# Side-chain swaps in a nanobody against a Bacteroidota DUF6922 domain-containing protein

Target sequence: MDKRNISPKDFSPHLFWDVDAEKLDMLENKRIIIERVFTMGDLKDLKLLFLFYSKADIIQELKNAGSLDKKTLNFASFFFNLPKSDFKCYRKTQSNQAHWNY

Starting nanobody (both chains are numbered sequentially): QVQLVESGGGLVQAGGSLRLSCAVSGRIDRFDIVGWFRQAPGKEREFVAGIGRSGSNTYVADSAKGRFTISRDNAKNSVYLQMDSLKPEDTALYYCAALDIDALSGQHPSLLLDYWGQGTQVTVSS

Structure prediction before any mutation:
Amino acid sequence: MDKRNISPKDFSPHLFWDVDAEKLDMLENKRIIIERVFTMGDLKDLKLLFLFYSKADIIQELKNAGSLDKKTLNFASFFFNLPKSDFKCYRKTQSNQAHWNY
Amino acid sequence: QVQLVESGGGLVQAGGSLRLSCAVSGRIDRFDIVGWFRQAPGKEREFVAGIGRSGSNTYVADSAKGRFTISRDNAKNSVYLQMDSLKPEDTALYYCAALDIDALSGQHPSLLLDYWGQGTQVTVSS
């Protein structure tokens, strides 16, 4: 697939259940697209992600995400072999530990 | 060329154990991740477990956590999935796959290096 033709509609429809995928833009909305693929995407979605975005961009968006659920954080840390402390959302959780430990 | 051969599947009663093997032709340490996927009839393919290059970086999906253990033996170019406390819902065709993350981002947008075998069937009877 030519990467210039990749659009949010090429990804699995369930990733964007709460928005109109036709209004998403691969450049302006890259953080949500990357987050949704790492949270709920299939292998096909992951391949599309790496066809469009560089590895460095994907890592940077995940590291700077304000909120990732624990499962997504654990997977991203495993996938890129990065310590959880590299991720902003993990560091914020550690400073607010009593609030988060339900 | 790289080939992955899965083995170790079979028929087992609920509560039993199986050990799956994935033998890699060539050097297994060229891959960032080697992992196991499974597909039950009528369902989407599901990631089960993965192991990184060092052997200590592992991930097991929630459906298998506490029951399945992934390991690797670089001398034998093999990855193993130890499956304990098996349930009927673990019944599936199990596939091994290997991934080089830098190849994903290469200028040659040929599909991911899709190193998959034909799979090994696991059937868990109740």

All structures and binding effects here are predictions rather than measurements, and they could be mistaken.

## CDR1 and CDR2 near the target's F78

The first variant, I33P in CDR1, is predicted to bind worse than the starting design. The binder's I33 rests against two target phenylalanines, F78 and F79, while proline reaches only F78. The binder gains contacts elsewhere, F47 with target F78 and I101 with target F80, but these apparently don't make up for proline's shorter reach or its constraint on the backbone.

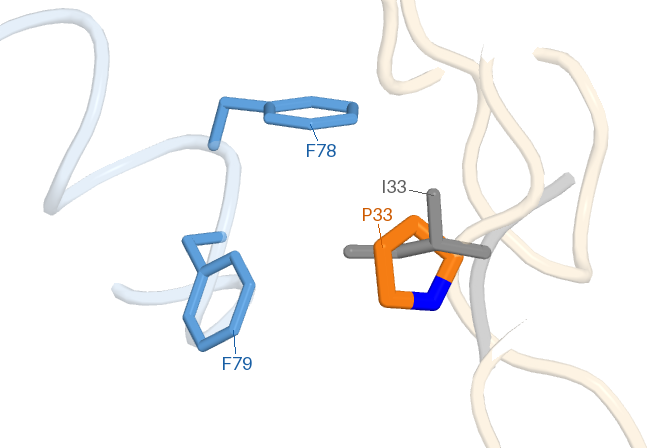
I33P beside target F78 and F79, with the old side chain in gray, the new one in orange and target residues in blue. The close-ups each come from a single predicted structure, whose polar contacts are dashed; the description keeps to bonds found in a majority of the models.

I33E, also made from the starting design, is predicted to bind much worse. No reliable bound arrangement emerges, so there are no new contacts to inspect. A likely problem is that two aromatic rings offer little to repay a carboxylate for the water it would shed.

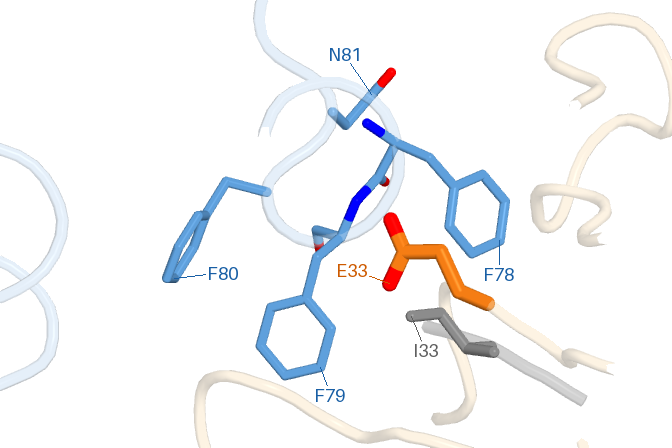
I33E with target F78, F79, F80 and N81.

In CDR2, N57F is expected to hurt binding. The binder's N57 lies against target F78 and hydrogen bonds to both that residue's backbone and target N81. Phenylalanine touches more of the target (F78, N81, L82 and P83) but can make neither bond, and the binder's S105 also loses its hydrogen bond to the backbone of target K55. The wider nonpolar contact seems a poor trade.

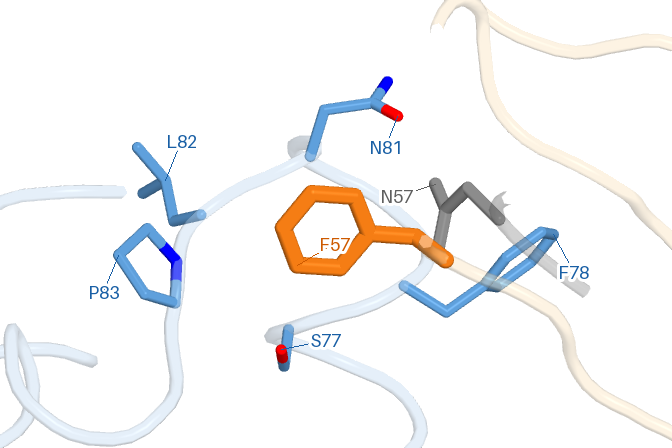
N57F among target S77, F78, N81, L82 and P83.

N57L is also a poorer predicted binder than the start. Leucine is close to asparagine in shape and still meets target F78 and N81, but both hydrogen bonds are gone and nothing else changes. Together, the two swaps suggest that the amide is what matters here.

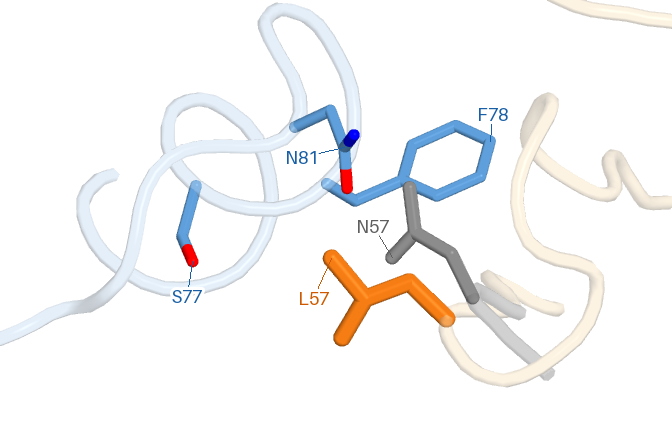
N57L next to target S77, F78 and N81.

Back in CDR1, I33M is predicted to impair binding severely. Isoleucine's contacts with target F78 and F79 give way to a complex that can't be modelled with confidence. Methionine is hydrophobic too, so the site probably also selects for shape, and a long, flexible chain may fit it badly.

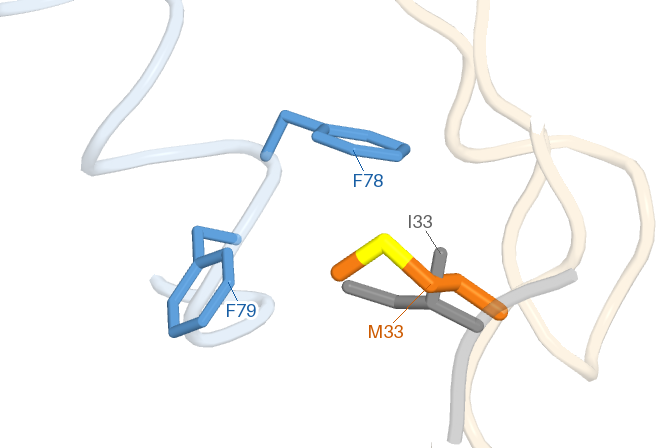
I33M alongside target F78 and F79.

## The K55 side of the target and the CDR2 backbone

D102G, in CDR3, is predicted to bind better and becomes the best design so far. The binder's D102 forms a salt bridge with target K55, whereas glycine makes no lasting contact, and the nanobody shifts on the target. Its S110 takes over from S105 in hydrogen bonding to the K55 backbone, and its L112 settles onto target L46 and F50. Meanwhile, binder L99 leaves target F79 and binder L104 leaves target F50. Glycine's backbone freedom may allow a better-fitting loop, worth more than the salt bridge.

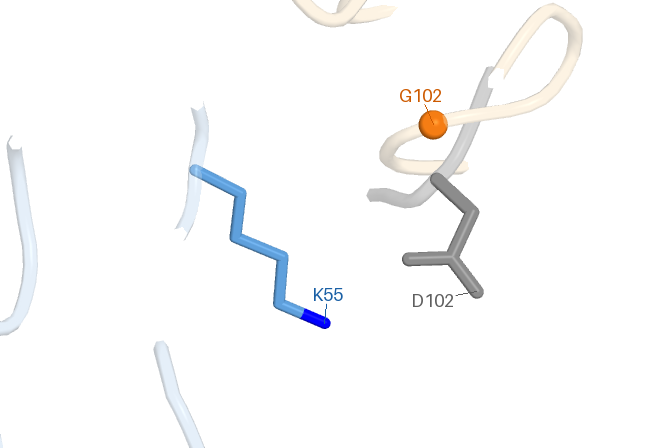
D102G near target K55.

Added to that design, G52D in CDR2 is predicted to bind far worse. The binder's G52 only grazes target F78, and with aspartate no dependable binding geometry is found. There may be no room for a side chain here, or the charge may be unwelcome beside the aromatic ring; this variant can't separate the two.

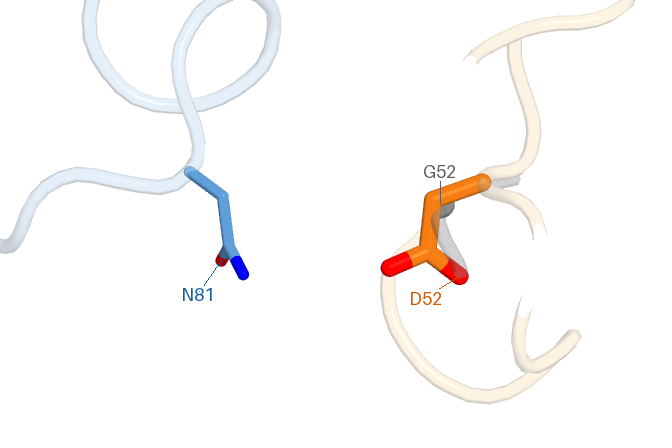
G52D near target N81.

The CDR3 swap P109F gives a much poorer predicted binder. The binder's P109 just brushes target F50 and L51, and the larger phenylalanine finds no stable contact at all. The nanobody moves, picking up contacts with target L43, F78 and F79, but its I101 and L112 both come off target F50 and its S110 loses the bond to target K55. The cost plausibly comes from this displacement of the loop.

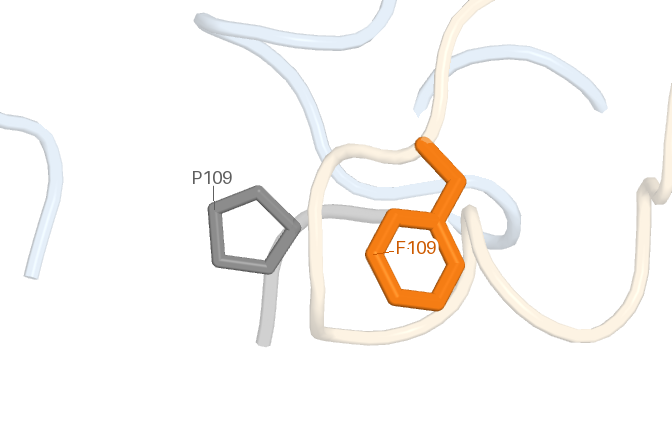
P109F, with the old binder laid onto the new pose and no target residue close enough to be drawn.

G106D, further along CDR3 from position 102, is predicted to improve binding and joins D102G in the best design so far. The binder's G106 has no consistent contact. Aspartate lies against target K55 and forms a salt bridge with it, while its backbone hydrogen bonds to that of target A56. The binder's I101 trades packing against K55 for a backbone hydrogen bond to it, P109 gains target Y53, and S110 loses its bond to the K55 backbone. An acid thus pairs with this lysine again, apparently from a better position than 102.

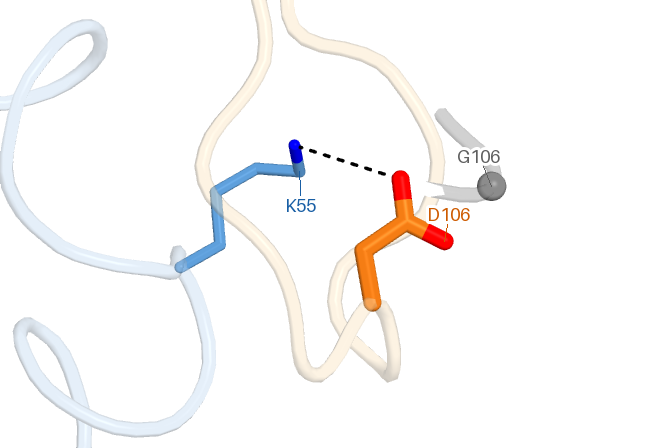
G106D and target K55, with the old binder laid onto the new pose.

On this two-swap design, I101R in CDR3 is expected to hurt binding badly. The binder's I101 sits against target F50 and F79 and bonds to K55 through its backbone. Arginine holds none of these contacts, and the binder's P109 lets go of target F52 and Y53. A long, positively charged side chain is probably a poor match for two phenylalanines with a lysine nearby.

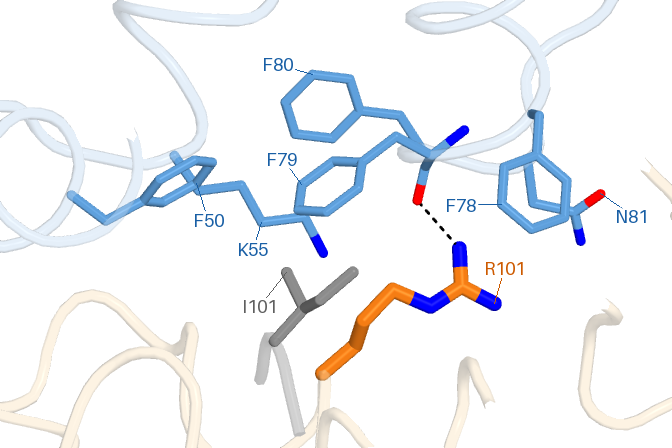
I101R with target F50, K55 and F78 through N81.

## Across the target's helical face

I33V in CDR1 is predicted to bind worse than the best design so far. Valine keeps the contacts with target F78 and F79, but the binder's I101 loses its bond to target K55 and its L112 loses target F79. Removing one methylene may loosen the fit enough to disturb CDR3. With proline, glutamate and methionine also disfavored, isoleucine's particular size and branching seem to matter.

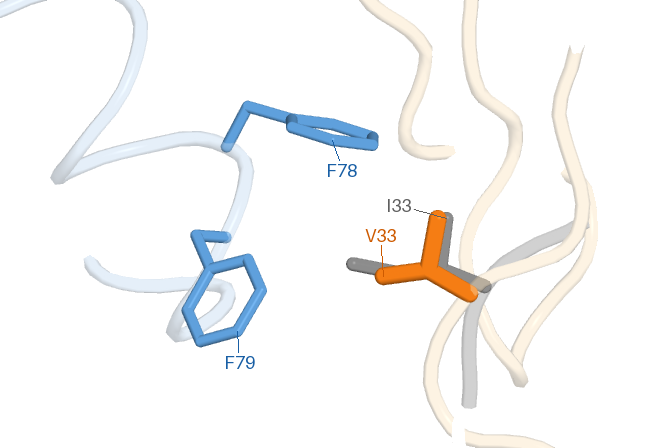
I33V against target F78 and F79.

A103S in CDR3 is predicted to leave binding about the same and is not kept. Alanine and serine both only skim target K55, so the added hydroxyl seems to have little to do. The binder's L112 exchanges target F79 for L43 with no evident net effect.

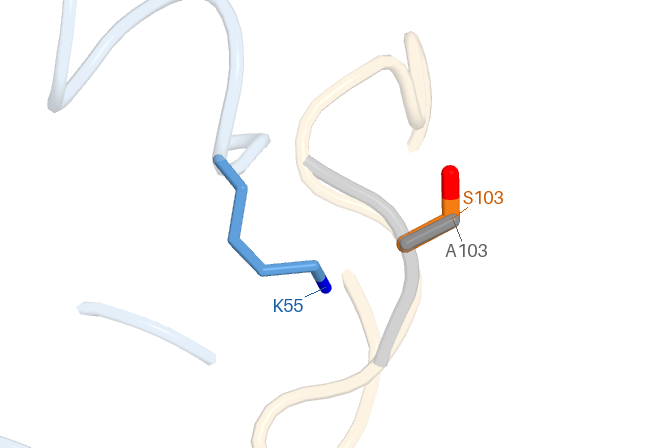
A103S near target K55.

With Y59S in CDR2, the nanobody is a poorer predicted binder. Its Y59 spans target N74, F75 and F78, while serine touches only F78, and its framework residue F47 also loses target F75. A new salt bridge from binder D62 to target K71 doesn't appear to replace the broad cover of the aromatic ring.

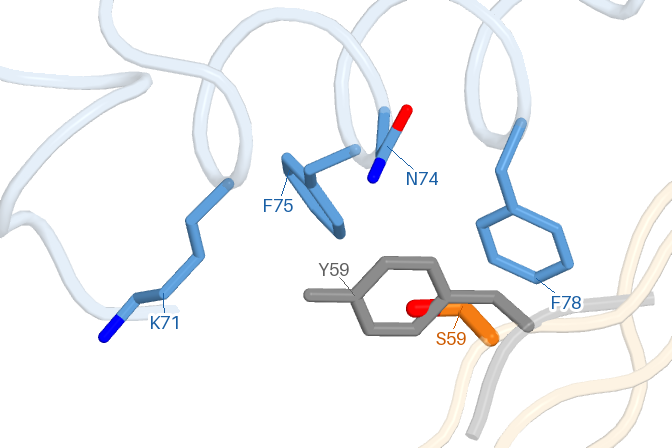
Y59S with target K71, N74, F75 and F78.

D114A, near the base of CDR3, is predicted to impair binding. The binder's D114 contacts target L43 and K47 and forms a salt bridge with that lysine; alanine retains only L43. The binder's I101 also loses target F50 and its bond to K55, so the charge pair may help hold the whole loop in place. A close approach between two acids, binder E44 and target D42, disappears without rescuing the variant.

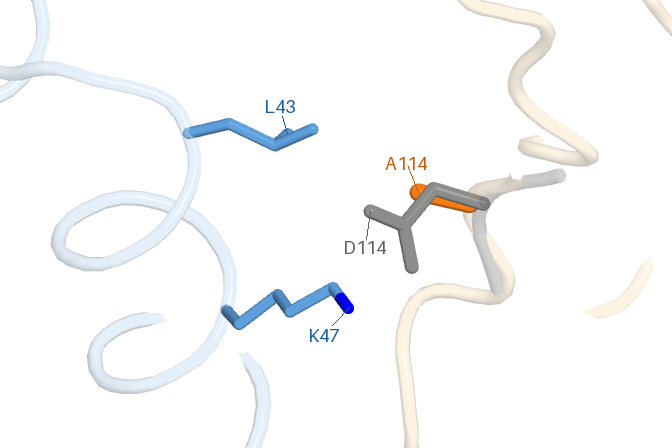
D114A beside target L43 and K47.

## CDR3 around the target's F50 and K55

P109R is predicted to bind about as well as the best design so far, which stays unchanged. The binder's P109 lies on target F52 and Y53, arginine makes no persistent contact, and binder S110 loses a backbone hydrogen bond to target F50. The contacts don't explain why this costs so little. Proline is evidently not essential here, although P109F was tested before G106D was added, so the two swaps aren't directly comparable.

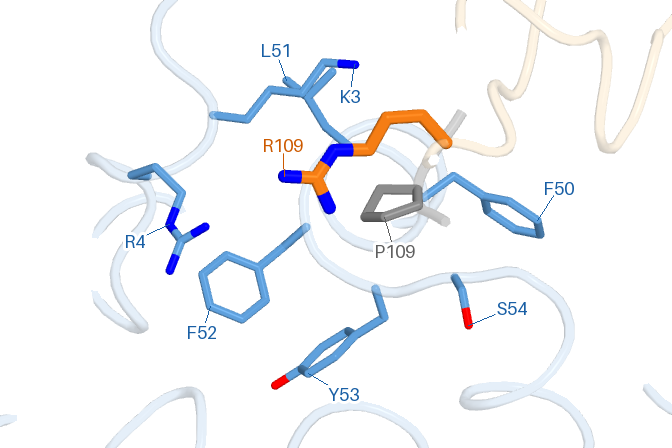
P109R with target K3, R4 and F50 through S54.

A103P likewise makes little difference to predicted binding and is not carried forward. Proline, like alanine, hardly meets target K55, which fits a tolerant position at the edge of the interface. Binder E44 no longer sits close to target D42, again with no clear benefit.

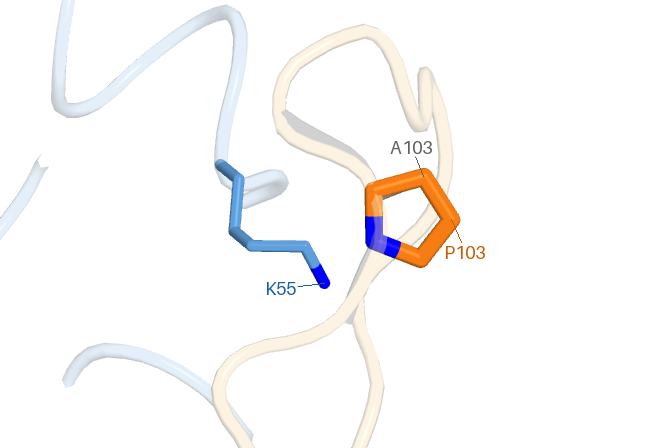
A103P near target K55.

I101V is predicted to bind much worse. Valine still touches target F50 but loses F79 and the backbone bond to K55. The binder's P109 also comes off target F52 and Y53, and its S110 loses the backbone bond to target F50. As with arginine, the effects spread along the loop, suggesting that I101 anchors CDR3 by being both nonpolar and long enough to reach the two rings.

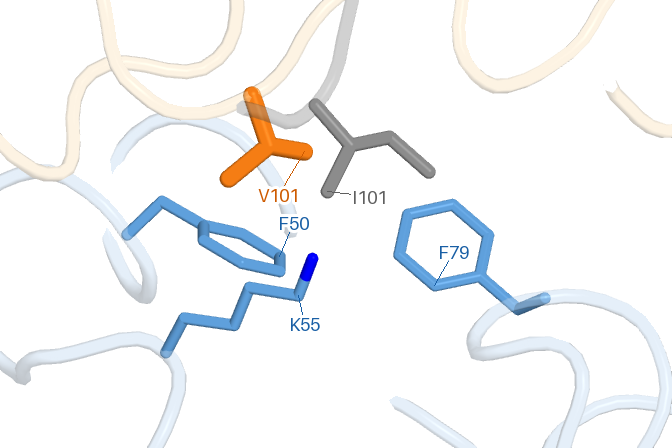
I101V with target F50, K55 and F79.

## The interface as a whole

The best design overall carries D102G and G106D. It is predicted to bind far better than the start, and its interface is modelled with confidence.

Its sequence: QVQLVESGGGLVQAGGSLRLSCAVSGRIDRFDIVGWFRQAPGKEREFVAGIGRSGSNTYVADSAKGRFTISRDNAKNSVYLQMDSLKPEDTALYYCAALDIGALSDQHPSLLLDYWGQGTQVTVSS

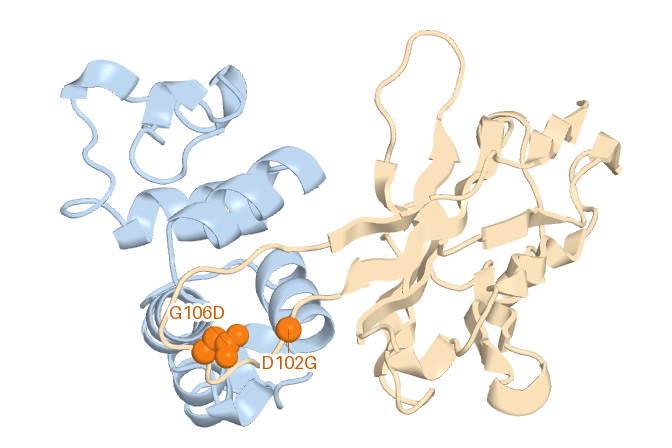
The whole final complex, with the target in pale blue, the binder in pale orange and the side chains that differ from the start as orange spheres.

The predictions favor closely fitted nonpolar cover for the target's F50, F75, F78 and F79. On the binder, that means isoleucine at 33 and 101 and a large ring such as tyrosine at 59. Binder F47, L104, L111, L112 and W116 add further packing, though none was swapped.

The favored polar contacts depend on placement: asparagine at binder position 57 for the target's F78 backbone and N81, aspartate at 106 for target K55, and aspartate at 114 for target K47. Glycine is preferred over aspartate at binder positions 52 and 102, while 103 accepts alanine, serine or proline.

The predictions argue against putting charges beside the target's phenylalanines, trimming either isoleucine to valine, or trading the hydrogen bonds of binder N57 for hydrophobic bulk. Binder position 109 tolerates arginine, but phenylalanine there is strongly disfavored in the one background tested.